Design review of a minibinder against an Acidimicrobiales Fe2OG dioxygenase domain-containing protein

The target was an Fe2OG dioxygenase domain-containing protein from Acidimicrobiales.

Target sequence: MLGEVLGLPELAARSVNGPDMLACIDYRPSPDGTEAVIDGQLRMGAHSDYTTYTLLLADPVPGLQIVGSDGSWVDVIPAAGNLLMNVGDLLAIWTNDAWPSTLHRVVPMALGAAERRRSVAWFHYPDPDVVVAPLPAFVDDGESRYGATRVDAHVRGKLGAPKTGEAPTSASTIAERPV

Starting binder sequence: QDYDEAGYFVFKRTDSPSEVAELMREVYEAMSEYDDEDDGEKLIEALREIASEYSDDAGFTYRYRR

Predicted complex (target, then binder):
Amino acid sequence: MLGEVLGLPELAARSVNGPDMLACIDYRPSPDGTEAVIDGQLRMGAHSDYTTYTLLLADPVPGLQIVGSDGSWVDVIPAAGNLLMNVGDLLAIWTNDAWPSTLHRVVPMALGAAERRRSVAWFHYPDPDVVVAPLPAFVDDGESRYGATRVDAHVRGKLGAPKTGEAPTSASTIAERPV
Amino acid sequence: QDYDEAGYFVFKRTDSPSEVAELMREVYEAMSEYDDEDDGEKLIEALREIASEYSDDAGFTYRYRR
């Protein structure tokens, strides 16, 4: 358990009943290969995860980028078969930014080299009714960078809508996915 | 505009990191096995079968965006 590895037993105790989610996303090129990539268009817009942490298993090709300390976007290409872990907003709050949450995005691959990029993501959350604030060990003699935040309120605030989600599109075949 | 689409399962996390890693690899392999654009319904069925091993009643929704 991540909390046990970090010596933070509070993480494990507060993540007993929370729902975790697995998402799979299949970024494919146009079926006929003629689809133009609009300059500046993203496959997934810049965001931070509103999780404790996120695990990612993705094709070892360009597409995923993170923001470096100088504000520039840096390519992250995982080794085949390896899992990546992204720090989510809630872990950043718990650790008082000792482990910051980083913006990331998914961009198209180089023009003319459009390749499929499959990804599987595991989203880990504390229980929805948990209140998250910097742990005392991370505030010590310093300043708390965050107030207390309820998990379900944080998720709702990041989306601007209730966490229960909307049904954005029909569950049809891949080739027939609607607007 | 289209929405981002994802298949998802809801699990009670009690966990084994190795079980999560195994689940993620099974889903990834299913996406690799059913990689033809005409295989979408087969992929959905495979993902539901995988999910049933790890979740009793969670609905599985697979949503795809181009």
């Amino acid at each position: 358990m991540l909390g046990e590895v970090l010596g933070l037993p509070e993480l494990a105790a507060r993540s007993v009943n929370g729902p975790d989610m697995l998402a799979c996303i299949d970024y494919r090129p146009s079926p006929d290969g003629t689809e133009a990539v609009i300059d500046g268009q993203l496959r997934m817009g810049a965001h931070s995860d509103y999780t404790t942490y996120t695990l990612l298993l993705a094709d070892p090709v360009p597409g995923l980028q993170i923001v470096g300390s100088d504000g520039s976007w840096v390519d992250v290409i995982p080794a085949a078969g390896n899992l990546l872990m992204n720090v989510g907003d809630l872990l950043a709050i718990w650790t008082n930014d000792a482990w910051p949450s980083t913006l990331h995005r998914v961009v198209p691959m180089a023009l003319g080299a459009a390749e499929r990029r499959r990804s599987v993501a595991w989203f880990h959350y504390p229980d929805p009714d948990v209140v998250v604030a910097p742990l005392p060990a991370f505030v010590d003699d310093g300043e708390s960078r965050y107030g207390a935040t309820r998990v379900d309120a944080h998720v709702r605030g990041k989306l601007g809508a209730p966490k229960t989600g909307e049904a954005p599109t029909s569950a049809s075949t891949i080739a027939e996915r609607p607007v | 505009q289209d929405y981002d689409e994802a298949g998802y399962f809801v699990f009670k996390r009690t966990d084994s990191p190795s079980e999560v890693a195994e689940l993620m690899r099974e889903v990834y392999e299913a996406m690799s096995e059913y990689d033809d654009e005409d295989d979408g319904e087969k992929l959905i069925e495979a993902l539901r079968e995988i999910a049933s091993e790890y979740s009793d009643d969670a609905g599985f929704t697979y949503r795809y965006r181009r």

Nothing was tested at the bench, so all structures and effects on binding are computed predictions.

The first mutant, D2E with R13H, ranked level with the starting design, which remained the template. Binder loop residue R13 had formed a salt bridge with target D20 and lain against H124. Histidine kept a hydrogen bond to D20 and added contacts along target S15 to N17, which may have compensated. Binder position 2 made no stable contact with either acid.

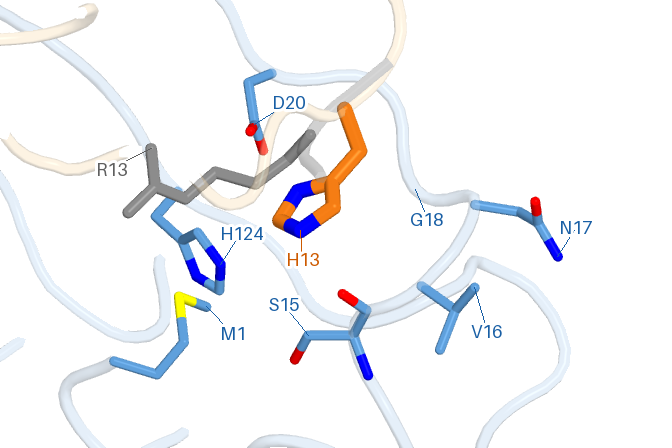
R13H near target S15, D20 and H124, with the old side chain gray, the new one orange and target residues blue. In every panel, a dashed line is a polar contact in that particular model; only those that persist from model to model count as bonds in the text.

V10H with E37Y also left the ranking essentially unchanged and was not kept. V10, in the binder's first strand, had rested on target P19, while loop residue E37 only grazed target R28 and P31. The mutant could not be placed reliably, so its contacts offered no explanation.

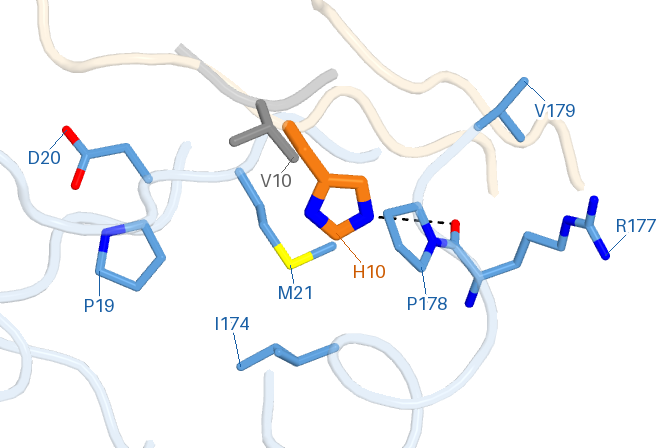
V10H with target P19, D20 and M21.

L43I with Y62M made no appreciable difference to the prediction, and the template stayed. In the binder's second helix, I43 came just within reach of target R28 and R116. In its second strand, M62 brushed target C24 where tyrosine had brushed D26. Both positions seemed peripheral.

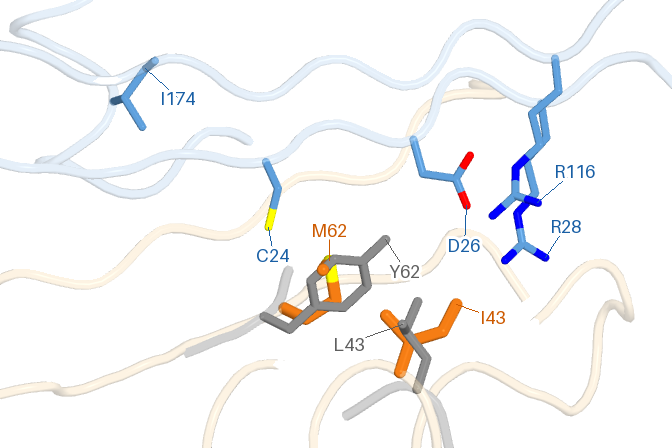
Y62M and L43I with target C24, D26, R28 and R116.

E5L with R66S ranked higher and became the template. The binder shifted, and L5, where glutamate had only skimmed target C24 and I25, formed a backbone hydrogen bond with D26. Binder M31 also reached target I25, while the terminal S66 lost arginine's faint contact with target P31. Longer strand pairing was a plausible cause, though neither mutation was tested alone.

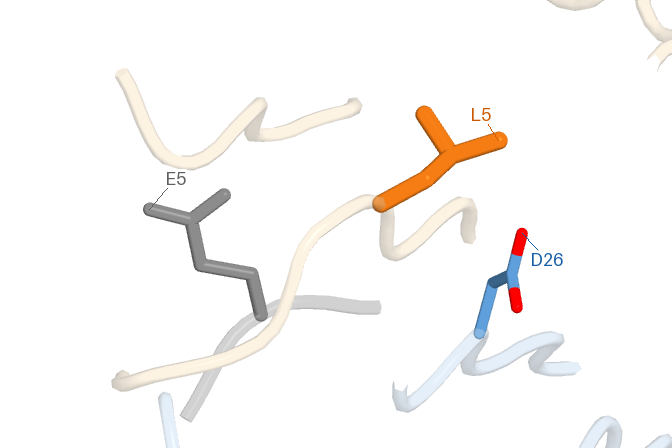
E5L beside target D26, with the old binder laid onto the new pose.

With F9H and R13M, the modelled interface deteriorated, and both were dropped. Binder H9 kept the backbone bond to target L22 but lost phenylalanine's packing against it. M13 gave up the salt bridge to target D20 and hydrogen bonds to S15, H124 and Y125, and the pose moved. Either the lost nonpolar contact or the lost polar bonds could have been responsible.

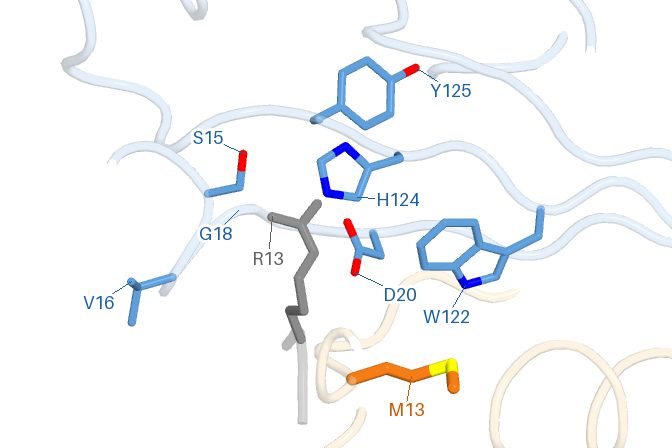
R13M with target S15, D20, W122, H124 and Y125.

Y8M with V27A came out even with the template and was not adopted. Binder M8 covered target M21 and A23 as tyrosine had. In the first helix, A27 retained target V120 but no longer reached L22 or C24. Binder L47 newly touched C24, perhaps making up for the smaller side chain.

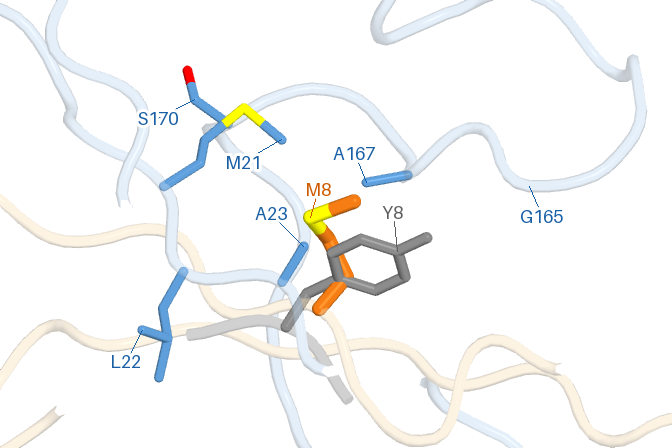
Y8M with target M21, L22 and A23.

The ranking barely moved for D15S with D35N, so the template stood. Binder loop position 15 had no lasting contact before or after. At binder position 35, a backbone hydrogen bond to target R28 gave way to a hydrogen bond with R116, apparently an even exchange.

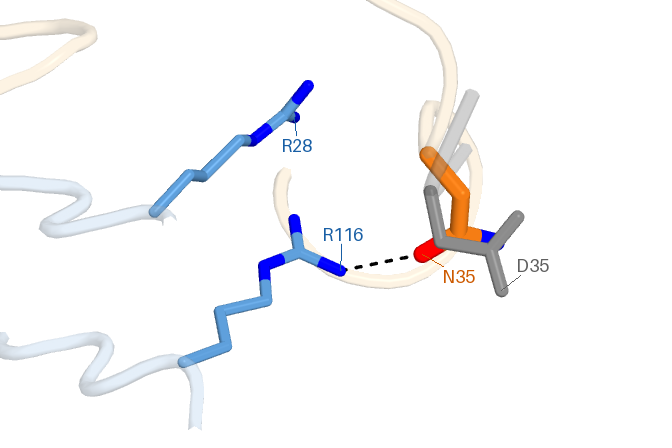
D35N with target R28 and R116.

F11M with G40D came out ahead in the prediction, and both were carried forward. Binder M11 preserved the backbone bond to target D20 and the packing on W122, trading side-chain contact with L22 for D20. In the second helix, D40 formed a salt bridge with target R28 where glycine had contributed nothing. Binder D35 moved its backbone bond from R28 to R116, replacing one from M31. The new charge pair may have helped, but its share was not isolated.

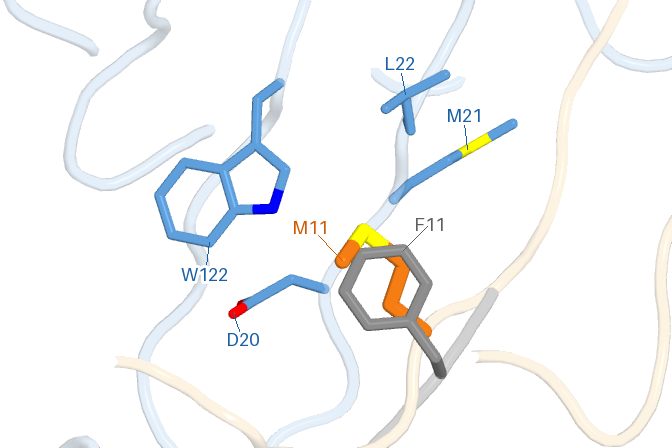
F11M with target D20, M21, L22 and W122.

Y8L with M24F ranked far lower and was discarded. Binder Y8 had touched target A23, while M24, in the first helix, had nestled among target L55, L56, L57, L83, V120, A121 and W122. A rigid ring might not fit where flexible methionine did, but the mutant had no trustworthy pose, and Y8L could also have contributed.

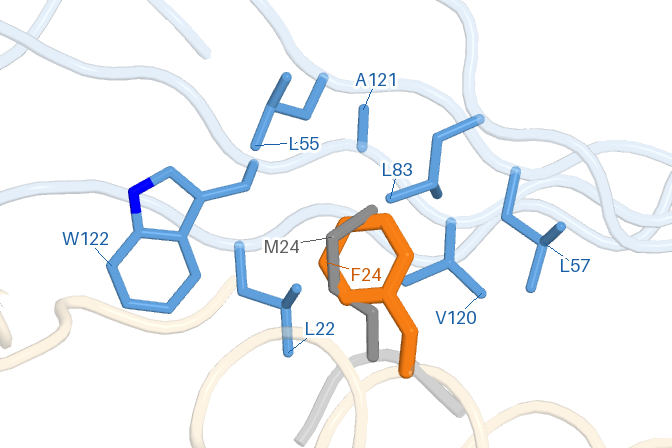
M24F with target L55, L57, L83, V120 and W122.

F9R with A21D was expected to reduce affinity sharply and was rejected. Binder R9 lost both the backbone bond and the packing with target L22. The binder shifted, and its V27 also left L22. Helix position 21 only grazed target L83 with either residue, so a charge placed against the leucine looked the likelier problem.

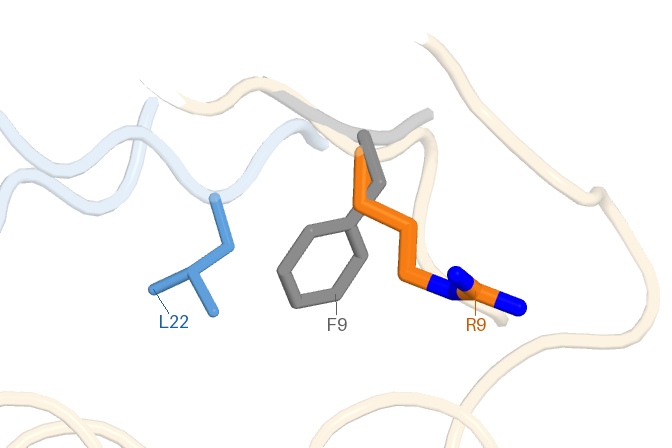
F9R beside target L22.

R13I with R65E came out behind in the prediction, leaving the template in place. Binder I13 lost the salt bridge to target D20 and contact with V16 and G18, merely brushing W122. Binder position 65 had no persistent partner either way. Together with the histidine and methionine mutants, this suggested that position 13 needed a hydrogen-bond donor for D20.

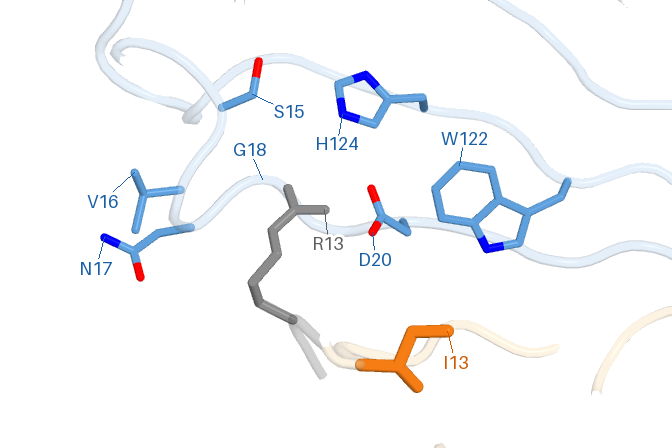
R13I with target V16, G18, D20 and W122.

The mutant carrying L5I and R63L ranked lower and was set aside. Binder I5 kept the backbone bond to target D26 and added contact with R28, while L63, in the second strand, lost a marginal contact with target R43. Binder M11 came away from target W122. That loss may have mattered, but the contacts gave no clear cause.

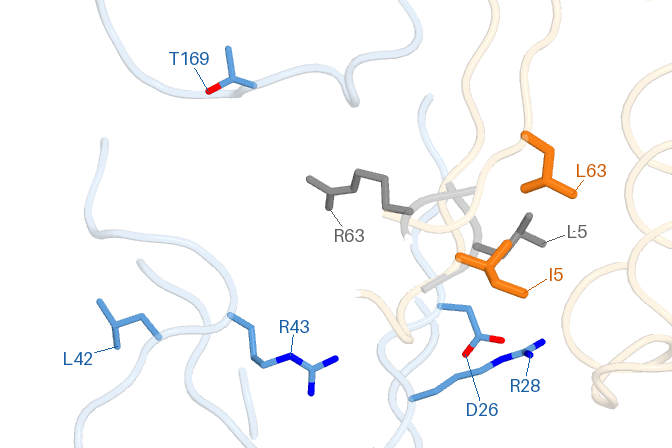
L5I and R63L with target D26, R28 and R43.

For M31Q with S32D, the modelled interface deteriorated, and neither was retained. Near the end of the binder's first helix, M31 had spanned target C24, I25, D26 and R118. Glutamine kept only R118 of these and added a backbone bond to R116, as binder D35 lost its own. D32 turned serine's hydrogen bond with R118 into a salt bridge, which apparently did not offset the lost packing, and may have brought an acid too near target D59.

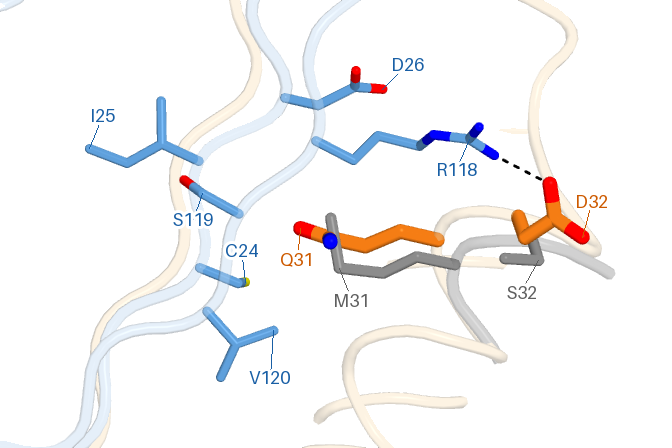
M31Q and S32D with target C24, I25, D26 and R118.

F9R with R63P fell far behind in the prediction and was dropped. Binder R9 had no stable contact left, and the shifted pose lost the bonds from binder D4 and L5 to target R28 and D26. P63 lost the slight contact with target R43 and might have distorted its own strand, but the repeated large loss with F9R pointed toward position 9.

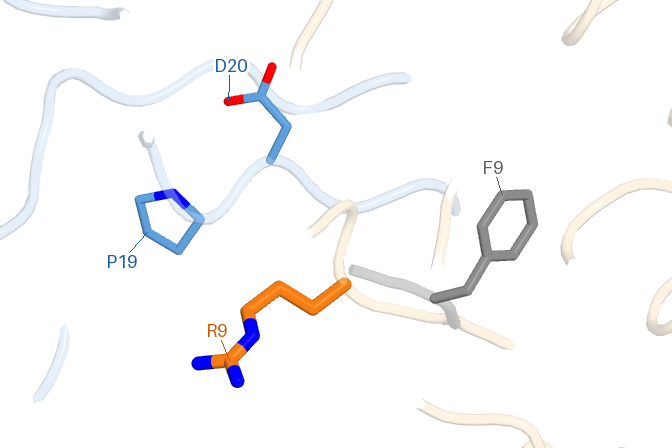
F9R near target P19 and D20, with the old binder laid onto the new pose.

F9K with M31L likewise ranked much lower, and the template was unchanged. Binder K9 left target L22 to pair with M85, and the D4 and L5 contacts again disappeared as the binder moved. L31 held target C24 and R118 but not I25 or D26. A charged residue at position 9 again appeared to unseat the strand, although M31L may have added to the loss.

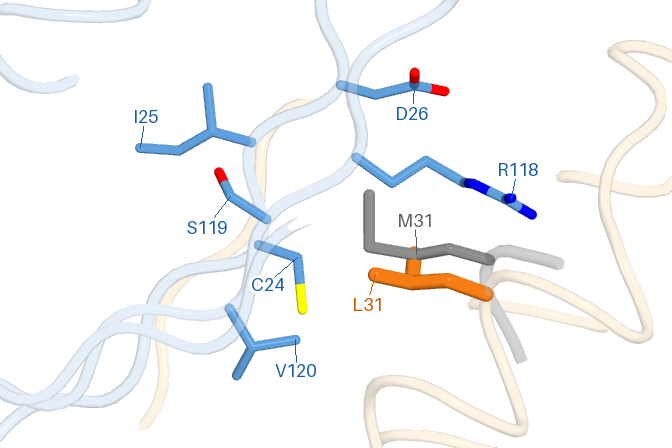
M31L with target C24, I25, D26 and R118.

M31Y with D40S was expected to reduce affinity and was not kept. Binder Y31 retained most of methionine's partners, replacing packing on target I25 with a hydrogen bond to its backbone. S40 lost the salt bridge with target R28, and binder D4 lost its bond to that residue's backbone. The result fitted a useful role for D40, though the bulkier tyrosine could also have been costly.

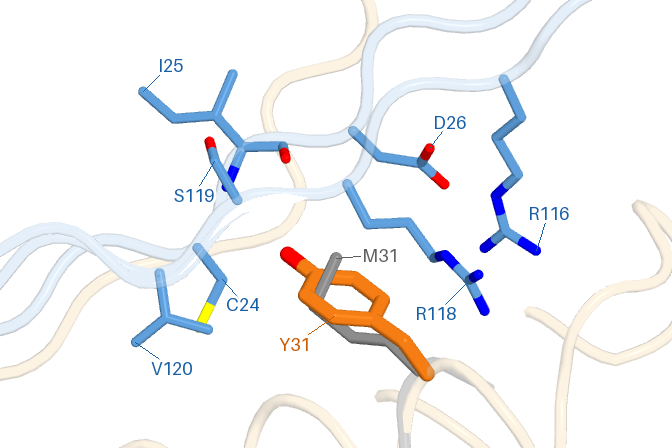
M31Y with target C24, I25, D26 and R118.

D2E with R63E ranked about the same as the template, which was retained. Binder E2 gained contact with target P31, and E63 lost the glancing contact with target R43. Small gains elsewhere, including a bond from binder R65 to the target R28 backbone, brought no net benefit. Arginine therefore seemed dispensable at position 63.

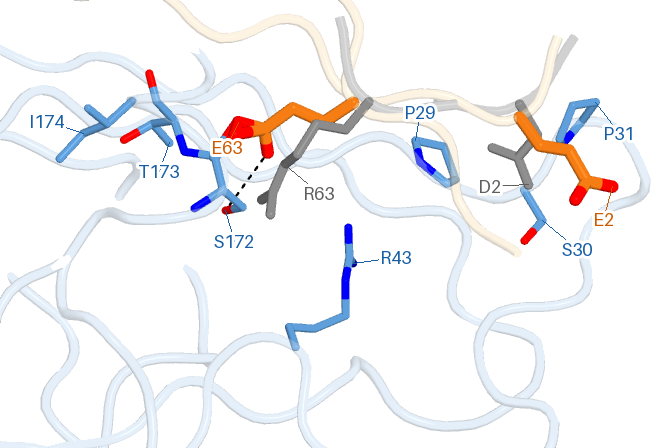
R63E and D2E with target P31 and R43.

D2P with S32R came out far ahead in the prediction and became the template. Binder R32 exchanged serine's hydrogen bond to target R118 for a salt bridge with D59, despite lying near the like charge of R118. P2 only grazed target P31. Binder Y8 gained target A161 and A167, and V10 gained M21, while binder L23 left L22. The D59 bridge offered the most direct explanation, but proline may also have helped by stiffening the binder's N-terminus.

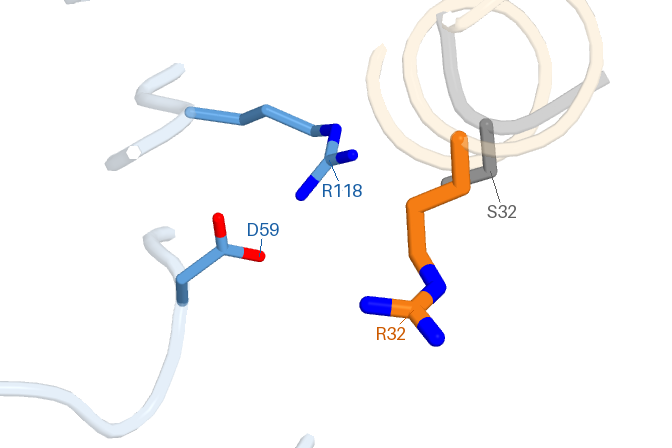
S32R with target D59 and R118.

This mutant was the best design overall. It carried D2P, E5L, F11M, S32R, G40D and R66S, had a confidently modelled interface, and ranked far higher than the start.

Final binder sequence: QPYDLAGYFVMKRTDSPSEVAELMREVYEAMREYDDEDDDEKLIEALREIASEYSDDAGFTYRYRS

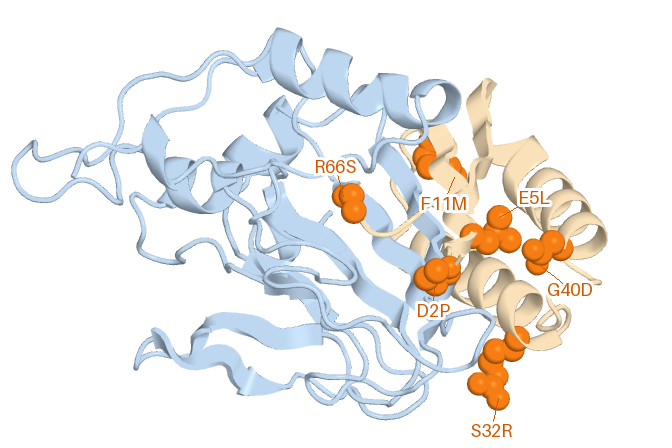
The final complex, with the target pale blue, the binder pale orange and side chains that differ from the start as orange spheres.

The predictions favored a binder strand paired through its backbone at positions 5, 7, 9 and 11 with target D26, C24, L22 and D20. Along it, they favored phenylalanine at 9 against target L22 and a nonpolar residue at 11 against W122. In the following loop, position 13 did best with arginine or histidine bonded to target D20. On the first helix, the best designs kept M24 in the hydrophobic patch around target L57, V120 and W122, and M31 across target C24 to D26 and R118. Binder Y28, hydrogen-bonded to target D59, was never varied. At the edges, the predictions favored complementary charges, with arginine at 32 for target D59 and aspartate at 40 for target R28.

The predictions argued against histidine and especially basic residues at binder position 9, nonpolar residues at 13, phenylalanine at 24, and glutamine, leucine or tyrosine at 31. Because every mutation was tested alongside another, these preferences remained inferences.